A methionine on the surface of a helix, close to an aspartate, marks one end of this site on the ATP-dependent Clp protease proteolytic subunit from Micrococcales. The binder is a helical miniprotein of 94 residues. All complexes described here are models, and the binding outcomes drawn from them are predictions, not measurements.

Target: MHTRSATSPPMFSDADESPPTTTIPESQRMLYAYRSVVFNGELRDENGMEIISRLVLLSAEDPRSDIHLWINSPGGSVPMMHAIADTIAALPNDVVTIAFGWAASAGQFVLSMGTTGKRLALPRARILLHQGSGGIGGAAADIELQGDDLREVRDSVLQRIAEATGKTHERIFEDSLRDRWFTAEEAIEYGLIDRVLTSPADLHAQIGGGR

Starting binder: DADDKEIEELFAELFELMFDFISAKNPEEYKKGAKEILEFLAELIPAVIESGNPLAARMLNIVIKILKKIFDDYEEIMGDNDDFKEFFEEFFDN

This is the structural model for those sequences.
């Protein structure tokens, strides 16, 4: 027995998609009520799957309303990065991505893979574009691939960023050779995100019951 | 057939298999994980259909779409995946 609707608004759920109950902390039930999932900290295999399962459950419960993915991450597991991005692309819902501290490496990639027009940041968020290793199967496992395979994965990641920003692959390749930090406004100008949430009314309109 | 709790347990197992599949470090692990997922789907799909549970049906459809996206992303790198291609063609074309 489990129904997320039994403990719905105004509460959020934690990354764990267990049935909502009276034992769920107030803050977690509030996140669930606003259809929000949090990608916080280093991306690992375990929390990557937790994020994916919550995205799937929210979508299955309501395949029409927006889902919000909050991001504060230095990056991490490349396989989980790709899996989250593929999940976003596979969902029938629009996924609003929102940077709320920093989004670097895998965090920046997932941020930019949000639904076009719905990739957001809070005003003080910082976004890092860099090339990374681009491996498959986790950081260490990509050494089992031949160099041409590693280059192709990296080029695929850069191509997806190019499409998301409206820039050429060559431009993204050159701009990412060195770490390049963006303020939220600079990230908009570059095309990594679409808009900054600047006020409580703006935040409420974005994630409140109006969806 | 299965109650909602049994269906939830089957999905939990599917997510564990997805974890192993996504975590594959080489083409052999990828192919093994893909085979394990396909074999498990042979059990899960009939259980979901028999349950008549609309939430379970939507979850199943979403997960299979995710798997197809992951498969497509890694196809060139992970080697021959003909069993997966045949499964997705049959699932989505029907």
């Amino acid at each position: 027995m489990h129904t997320r609707s039994a403990t719905s608004p105004p509460m959020f759920s934690d990354a764990d998609e267990s049935p909502p109950t009276t034992t769920i902390p107030e803050s977690q039930r509030m996140l669930y009520a606003y259809r929000s999932v949090v990608f916080n900290g280093e991306l690992r295999d375990e929390n990557g799957m937790e994020i994916i399962s919550r995205l799937v459950l929210l979508s299955a419960e309501d395949p029409r309303s927006d889902i919000h993915l909050w991001i504060n991450s230095p990056g991490g597991s490349v396989p989980m990065m790709h899996a989250i991005a593929d999940t976003i692309a596979a969902l029938p819902n629009d996924v609003v991505t929102i940077a709320f501290g920093w989004a670097a490496s895998a965090g920046q990639f997932v941020l930019s893979m949000g639904t076009t027009g719905k990739r957001l940041a809070l005003p003080r968020a910082r976004i890092l574009l860099h090339q990374g290793s681009g491996g498959i199967g986790g950081a260490a496992a990509d050494i089992e691939l031949q160099g041409d395979d590693l280059r192709e994965v990296r080029d695929s990641v850069l191509q997806r960023i190019a499409e998301a920003t409206g820039k050429t692959h060559e431009r993204i390749f050159e701009d990412s050779l060195r770490d390049r930090w963006f303020t939220a406004e600079e990230a908009i100008e570059y095309g990594l995100i679409d808009r900054v949430l600047t006020s409580p009314a703006d935040l409420h309109a974005q994630i409140g019951g109006g969806r | 057939d299965a109650d909602d709790k049994e269906i939830e347990e089957l999905f939990a197992e599917l997510f564990e298999l997805m974890f192993d599949f996504i975590s594959a470090k080489n083409p052999e692990e990828y192919k093994k994980g893909a085979k394990e997922i396909l074999e498990f789907l042979a059990e899960l799909i009939p259980a979901v259909i028999e349950s008549g549970n609309p939430l379970a049906a939507r979850m199943l459809n979403i997960v299979i779409k995710i798997l197809k996206k992951i498969f497509d992303d890694y196809e060139e790198i992970m080697g021959d995946n003909d069993d997966f291609k045949e499964f997705f063609e049959e699932f989505f074309d029907n």

The binder's first helix lays F15 and F19 against that methionine, target M49, while its S23 hydrogen-bonds to target D45. Its third helix runs from target A60 past V56 and T87 to D86 and R160. Each trial alters the parent, the best design so far.

In trial 1, I22→F/N26→T is likely a large setback for binding. In the parent, binder I22 sits in the first helix against target P79, M80 and A83, and N26, in the following loop, rests on target E144. The variant cannot be placed reliably on the target. An aromatic ring may be too bulky at 22, but this pair does not separate the two substitutions.

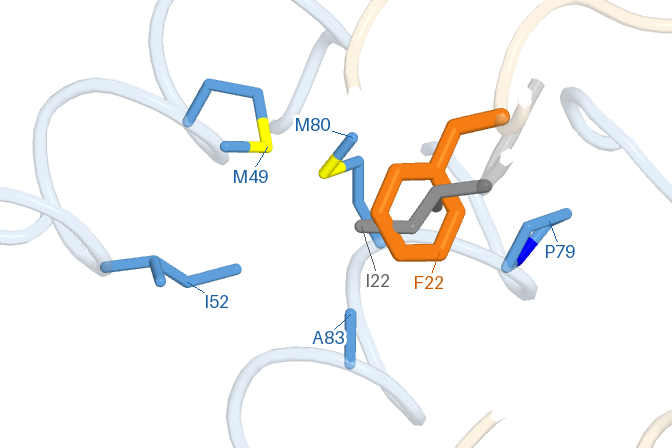
I22→F beside target M49, I52, P79, M80 and A83, with the old side chain gray, the new one orange and target residues blue. These views use one predicted model apiece and draw its polar contacts as dashes; the text counts only contacts that most of the models share.

Trial 2 makes E8→H/M59→L, and the predicted consequence is greatly weakened binding. Binder E8 has no lasting contact with the target, whereas M59, in the third helix, covers target V56 and A60. No dependable complex emerges. Branched leucine may fit that patch less well than flexible methionine, though H8 could contribute.

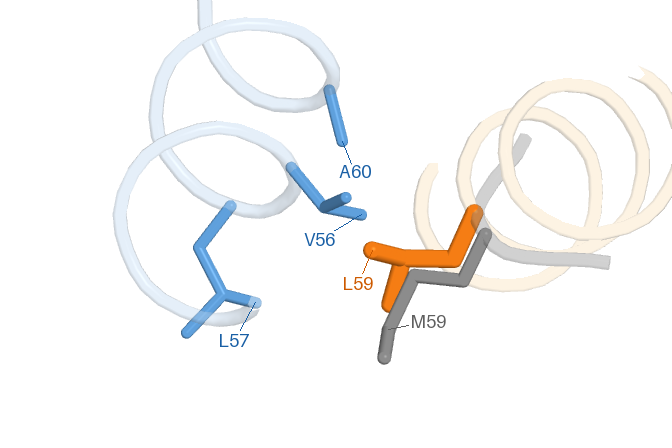
M59→L with target V56, L57 and A60.

For trial 3, K69→S/I77→L, the predicted outcome is a loss of affinity. Both positions lie in the binder's third helix, where K69 lies along target D86, A89 and A90, and I77 meets target L145 and V153. The variant's placement is uncertain, so neither substitution can be singled out.

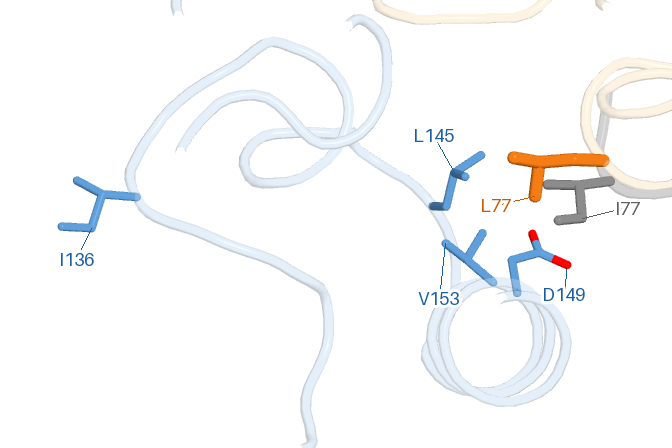
I77→L with target I136, L145, D149 and V153.

In trial 4, I22→L/Y74→A is likely a severe setback. Leucine keeps the size of binder I22 but moves its branch point, which could spoil the fit against target P79, M80 and A83. Alanine removes a third-helix ring that only grazes target P79 and H82. With no trustworthy pose, either could be responsible.

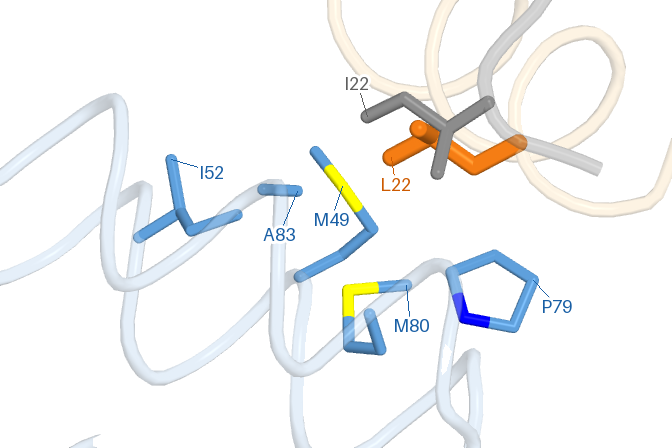
I22→L with target M49, I52, P79, M80 and A83.

Trial 5 makes I22→F alone, and the expected consequence is much weaker binding. The model again finds no settled pose, so this substitution is sufficient without N26→T. The surface formed by target P79, M80 and A83 seems to need the shape of isoleucine, and not simply a hydrophobic side chain.

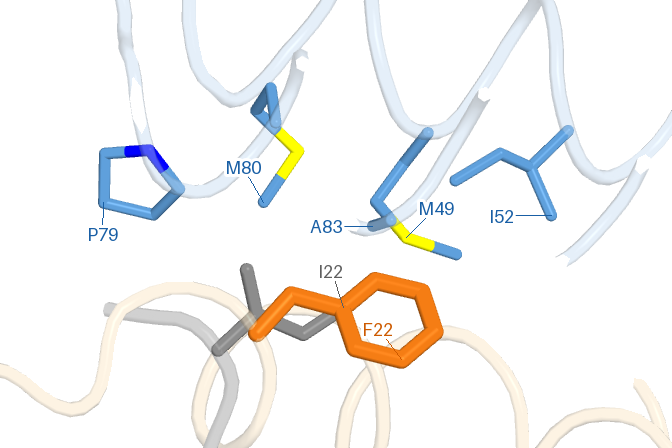
I22→F among target M49, I52, P79, M80 and A83.

For trial 6, K25→E/I77→E, the prediction is a loss of affinity. Binder K25, in the loop, brushes target E144, and I77 lies against target L145 and V153. The variant has no reliable placement. Adding negative charge near a glutamate and beside nonpolar side chains could be costly at either position.

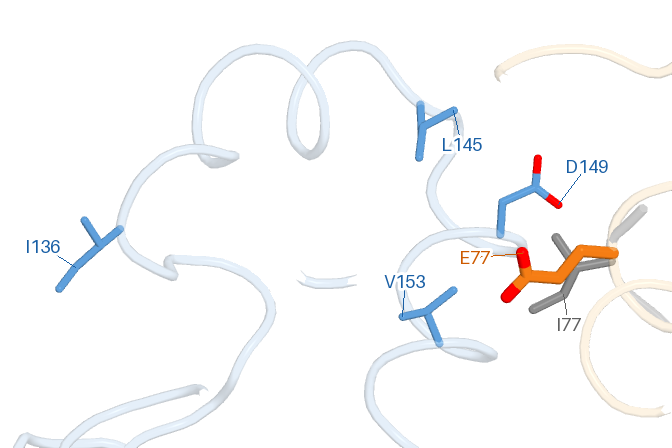
I77→E with target I136, L145, D149 and V153.

In trial 7, A12→D/A24→S is likely an improvement, and it becomes the parent. Neither binder position, 12 in the first helix or 24 in the loop, touches the target consistently before or after. The pose shifts, and binder I77 leaves target L145 while staying on V153. The contacts do not explain the gain.

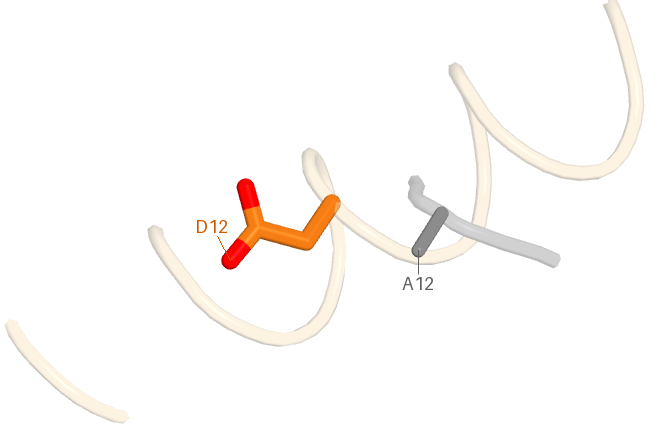
A12→D, with no target residue near enough to draw.

Trial 8 makes D1→G/I77→L, with binding predicted to be preserved, and the parent stays. The binder's first residue remains clear of the target. In a shifted pose, L77 gives up the isoleucine's contact with target V153 and only skims A141, suggesting that this contact contributes little in the current parent.

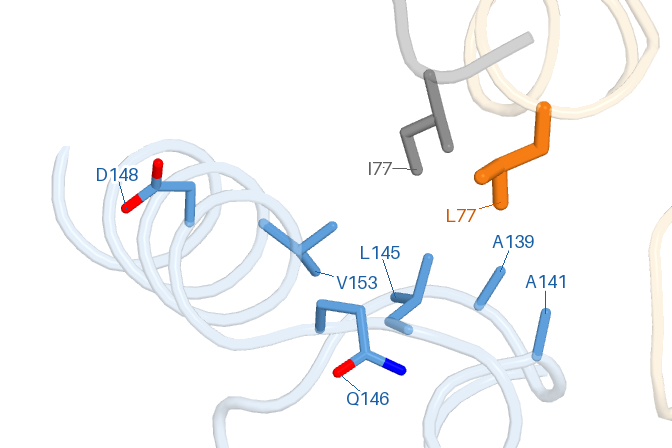
I77→L with target A139, A141, L145, Q146, D148 and V153.

For trial 9, N26→K/I77→V, the predicted outcome is essentially unchanged affinity, and neither substitution is kept. Binder N26 just reaches target Q146, while K26 settles against E144, a plausible partner for a positive side chain. The pose moves, and the shorter V77 has no stable contact. These changes may cancel, or both may be minor.

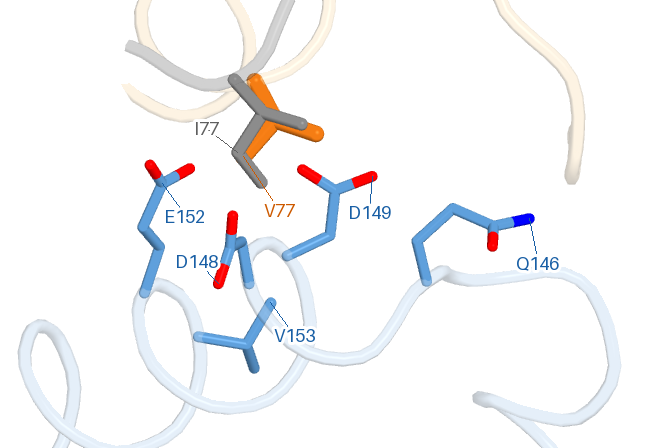
I77→V with target Q146, D148, D149, E152 and V153.

In trial 10, I22→F on the current parent is likely a major setback. As before, replacing the binder isoleucine that meets target P79, M80 and A83 leaves no credible complex. The substitutions at 12 and 24 do not appear to make room for a ring.

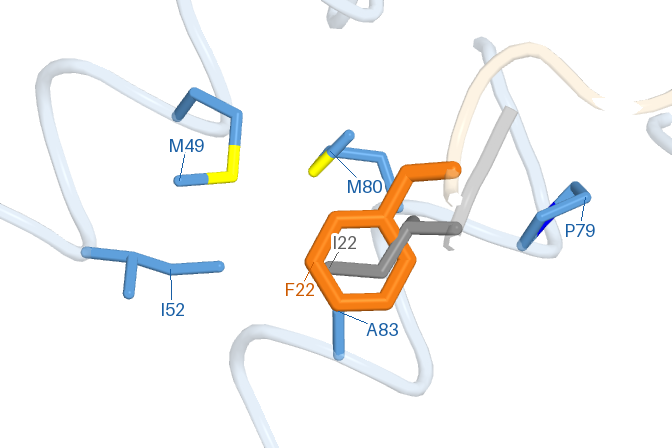
I22→F next to target M49, I52, P79, M80 and A83.

Trial 11 makes I70→Y, and the modelled consequence is sharply weakened binding. Binder I70, in the third helix, sits against target A83 and D86, and the tyrosine variant cannot be positioned with confidence. Alanine's small side chain lets a neighboring helix approach closely, so a large ring here probably holds the two apart.

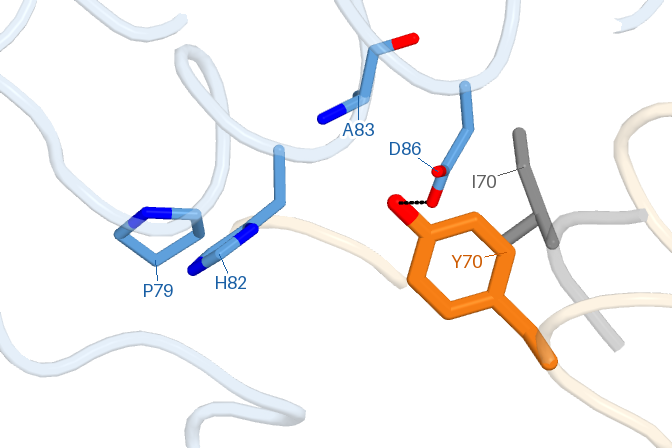
I70→Y with target P79, H82, A83 and D86.

For trial 12, L55→V, the predicted outcome is a gain of affinity, and valine is carried forward. Near the start of the binder's third helix, L55 contacts target A60 and E61, while V55 rests on A60 alone. The pose shifts, bringing binder R58 against target P63 and taking binder I70 off target A83. The shorter side chain may let this end of the helix seat better.

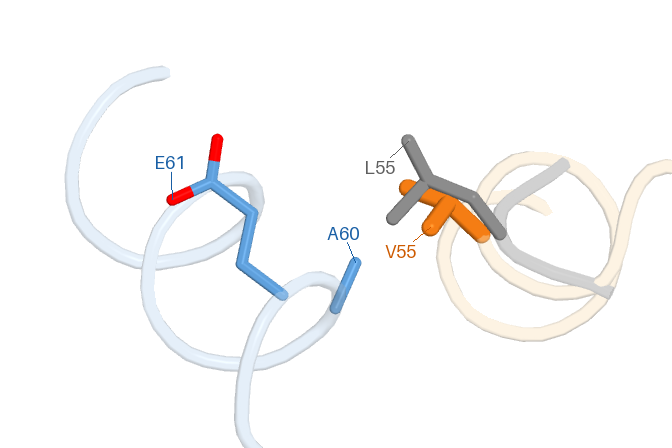
L55→V with target A60 and E61.

In trial 13, F19→V/K25→Q is likely a large improvement, giving a new parent. Binder V19 keeps the phenylalanine's contacts with target D45 and M49 and adds M80, while neighboring binder M18 now reaches target M49. In the loop, K25 fleetingly touches target D142, I143 and E144, and Q25 only grazes A141. A compact residue at 19 may nestle better between the methionines, but the two substitutions share the credit.

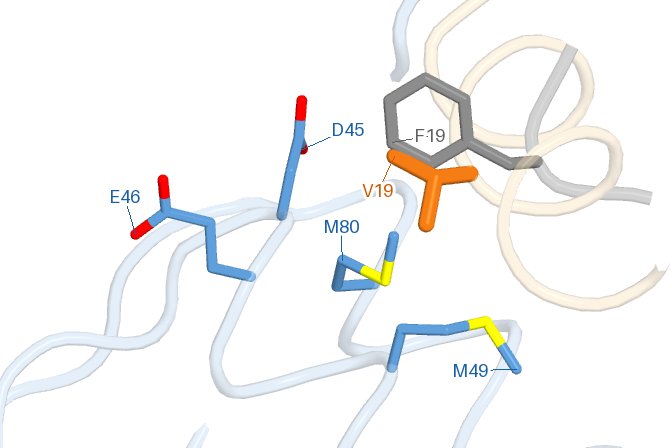
F19→V with target D45, E46, M49 and M80.

Trial 14 makes K69→S/D73→R, with strengthened binding as the predicted consequence, and both are kept. Binder D73 forms a salt bridge with target R160 but lies near the like-charged D86. R73 reverses this, pairing with D86 and leaning on H82 at the price of a like charge near R160. Binder S69 retains target D86 but loses A89 and A90. Elsewhere, binder M18 leaves target M49 and binder I62 leaves target A60. K69→S also appeared in the weaker pair of trial 3, so its value may depend on context: here arginine could take over from lysine as the positive charge beside D86.

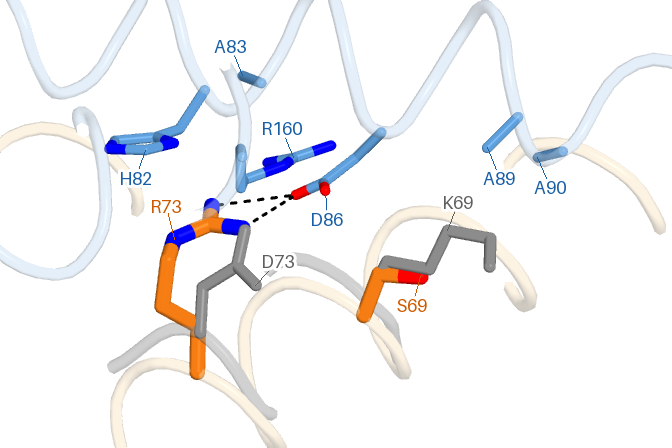
K69→S/D73→R with target H82, A83, D86, A89, A90 and R160.

For trial 15, V19→Y/Y30→L, the prediction is a loss of affinity, and the parent stands. In a shifted pose, binder Y19 retains target D45 and M49 but trades M80 for E46. Position 30, in the binder's second helix, makes no regular contact in either form. Like phenylalanine, tyrosine misses M80, which fits a preference for a small residue at 19, although Y30→L may also matter.

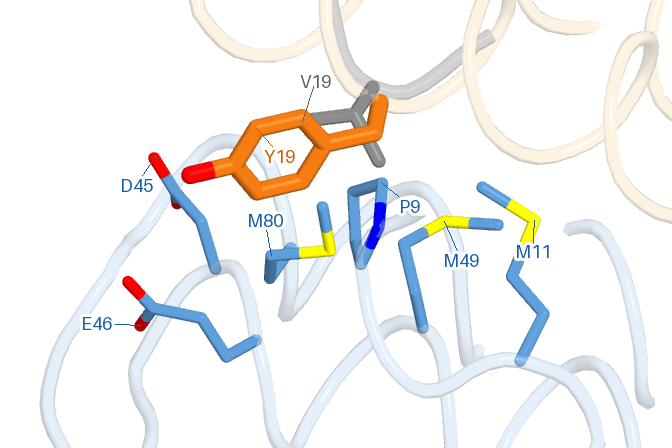
V19→Y, with the old binder laid onto the new pose, beside target P9, M11, D45, E46, M49 and M80.

The best design overall comes from trial 14 and carries A12→D/F19→V/A24→S/K25→Q/L55→V/K69→S/D73→R. It is predicted to bind far better than the starting design, and its interface is modelled with confidence.

Final binder: DADDKEIEELFDELFELMVDFISSQNPEEYKKGAKEILEFLAELIPAVIESGNPVAARMLNIVIKILKSIFDRYEEIMGDNDDFKEFFEEFFDN

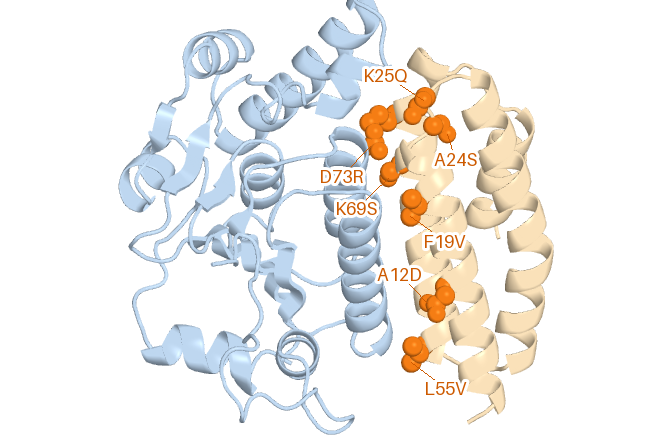
The final complex, with the target pale blue, the binder pale orange and side chains that differ from the start as orange spheres.

Against this target, the predictions favor closely fitted hydrophobic side chains on two helices. On the binder's first helix, F15 covers target M49 and S53, a small valine at 19 reaches target M49 and M80, and isoleucine at 22 fits target P79, M80 and A83. Binder S23 supplies a hydrogen bond to target D45.

On the third helix, they favor valine at 55 by target A60 and E61, with binder R58 hydrogen-bonding to the backbone of A60. Binder M59, I62 and I66 continue the nonpolar stripe over target V56, L57, L91 and T87. Farther along, serine at 69 together with arginine at 73 suits target D86. Like charges remain between binder R73 and target R160, and between binder E76 and target E152.

The clearest things to avoid are phenylalanine at binder position 22 and tyrosine at 70, each of which sharply lowers predicted affinity on its own. Rings at 19, leucine at 22 or 59, and glutamate at 25 or 77 are also disfavored, though only on the evidence of paired substitutions.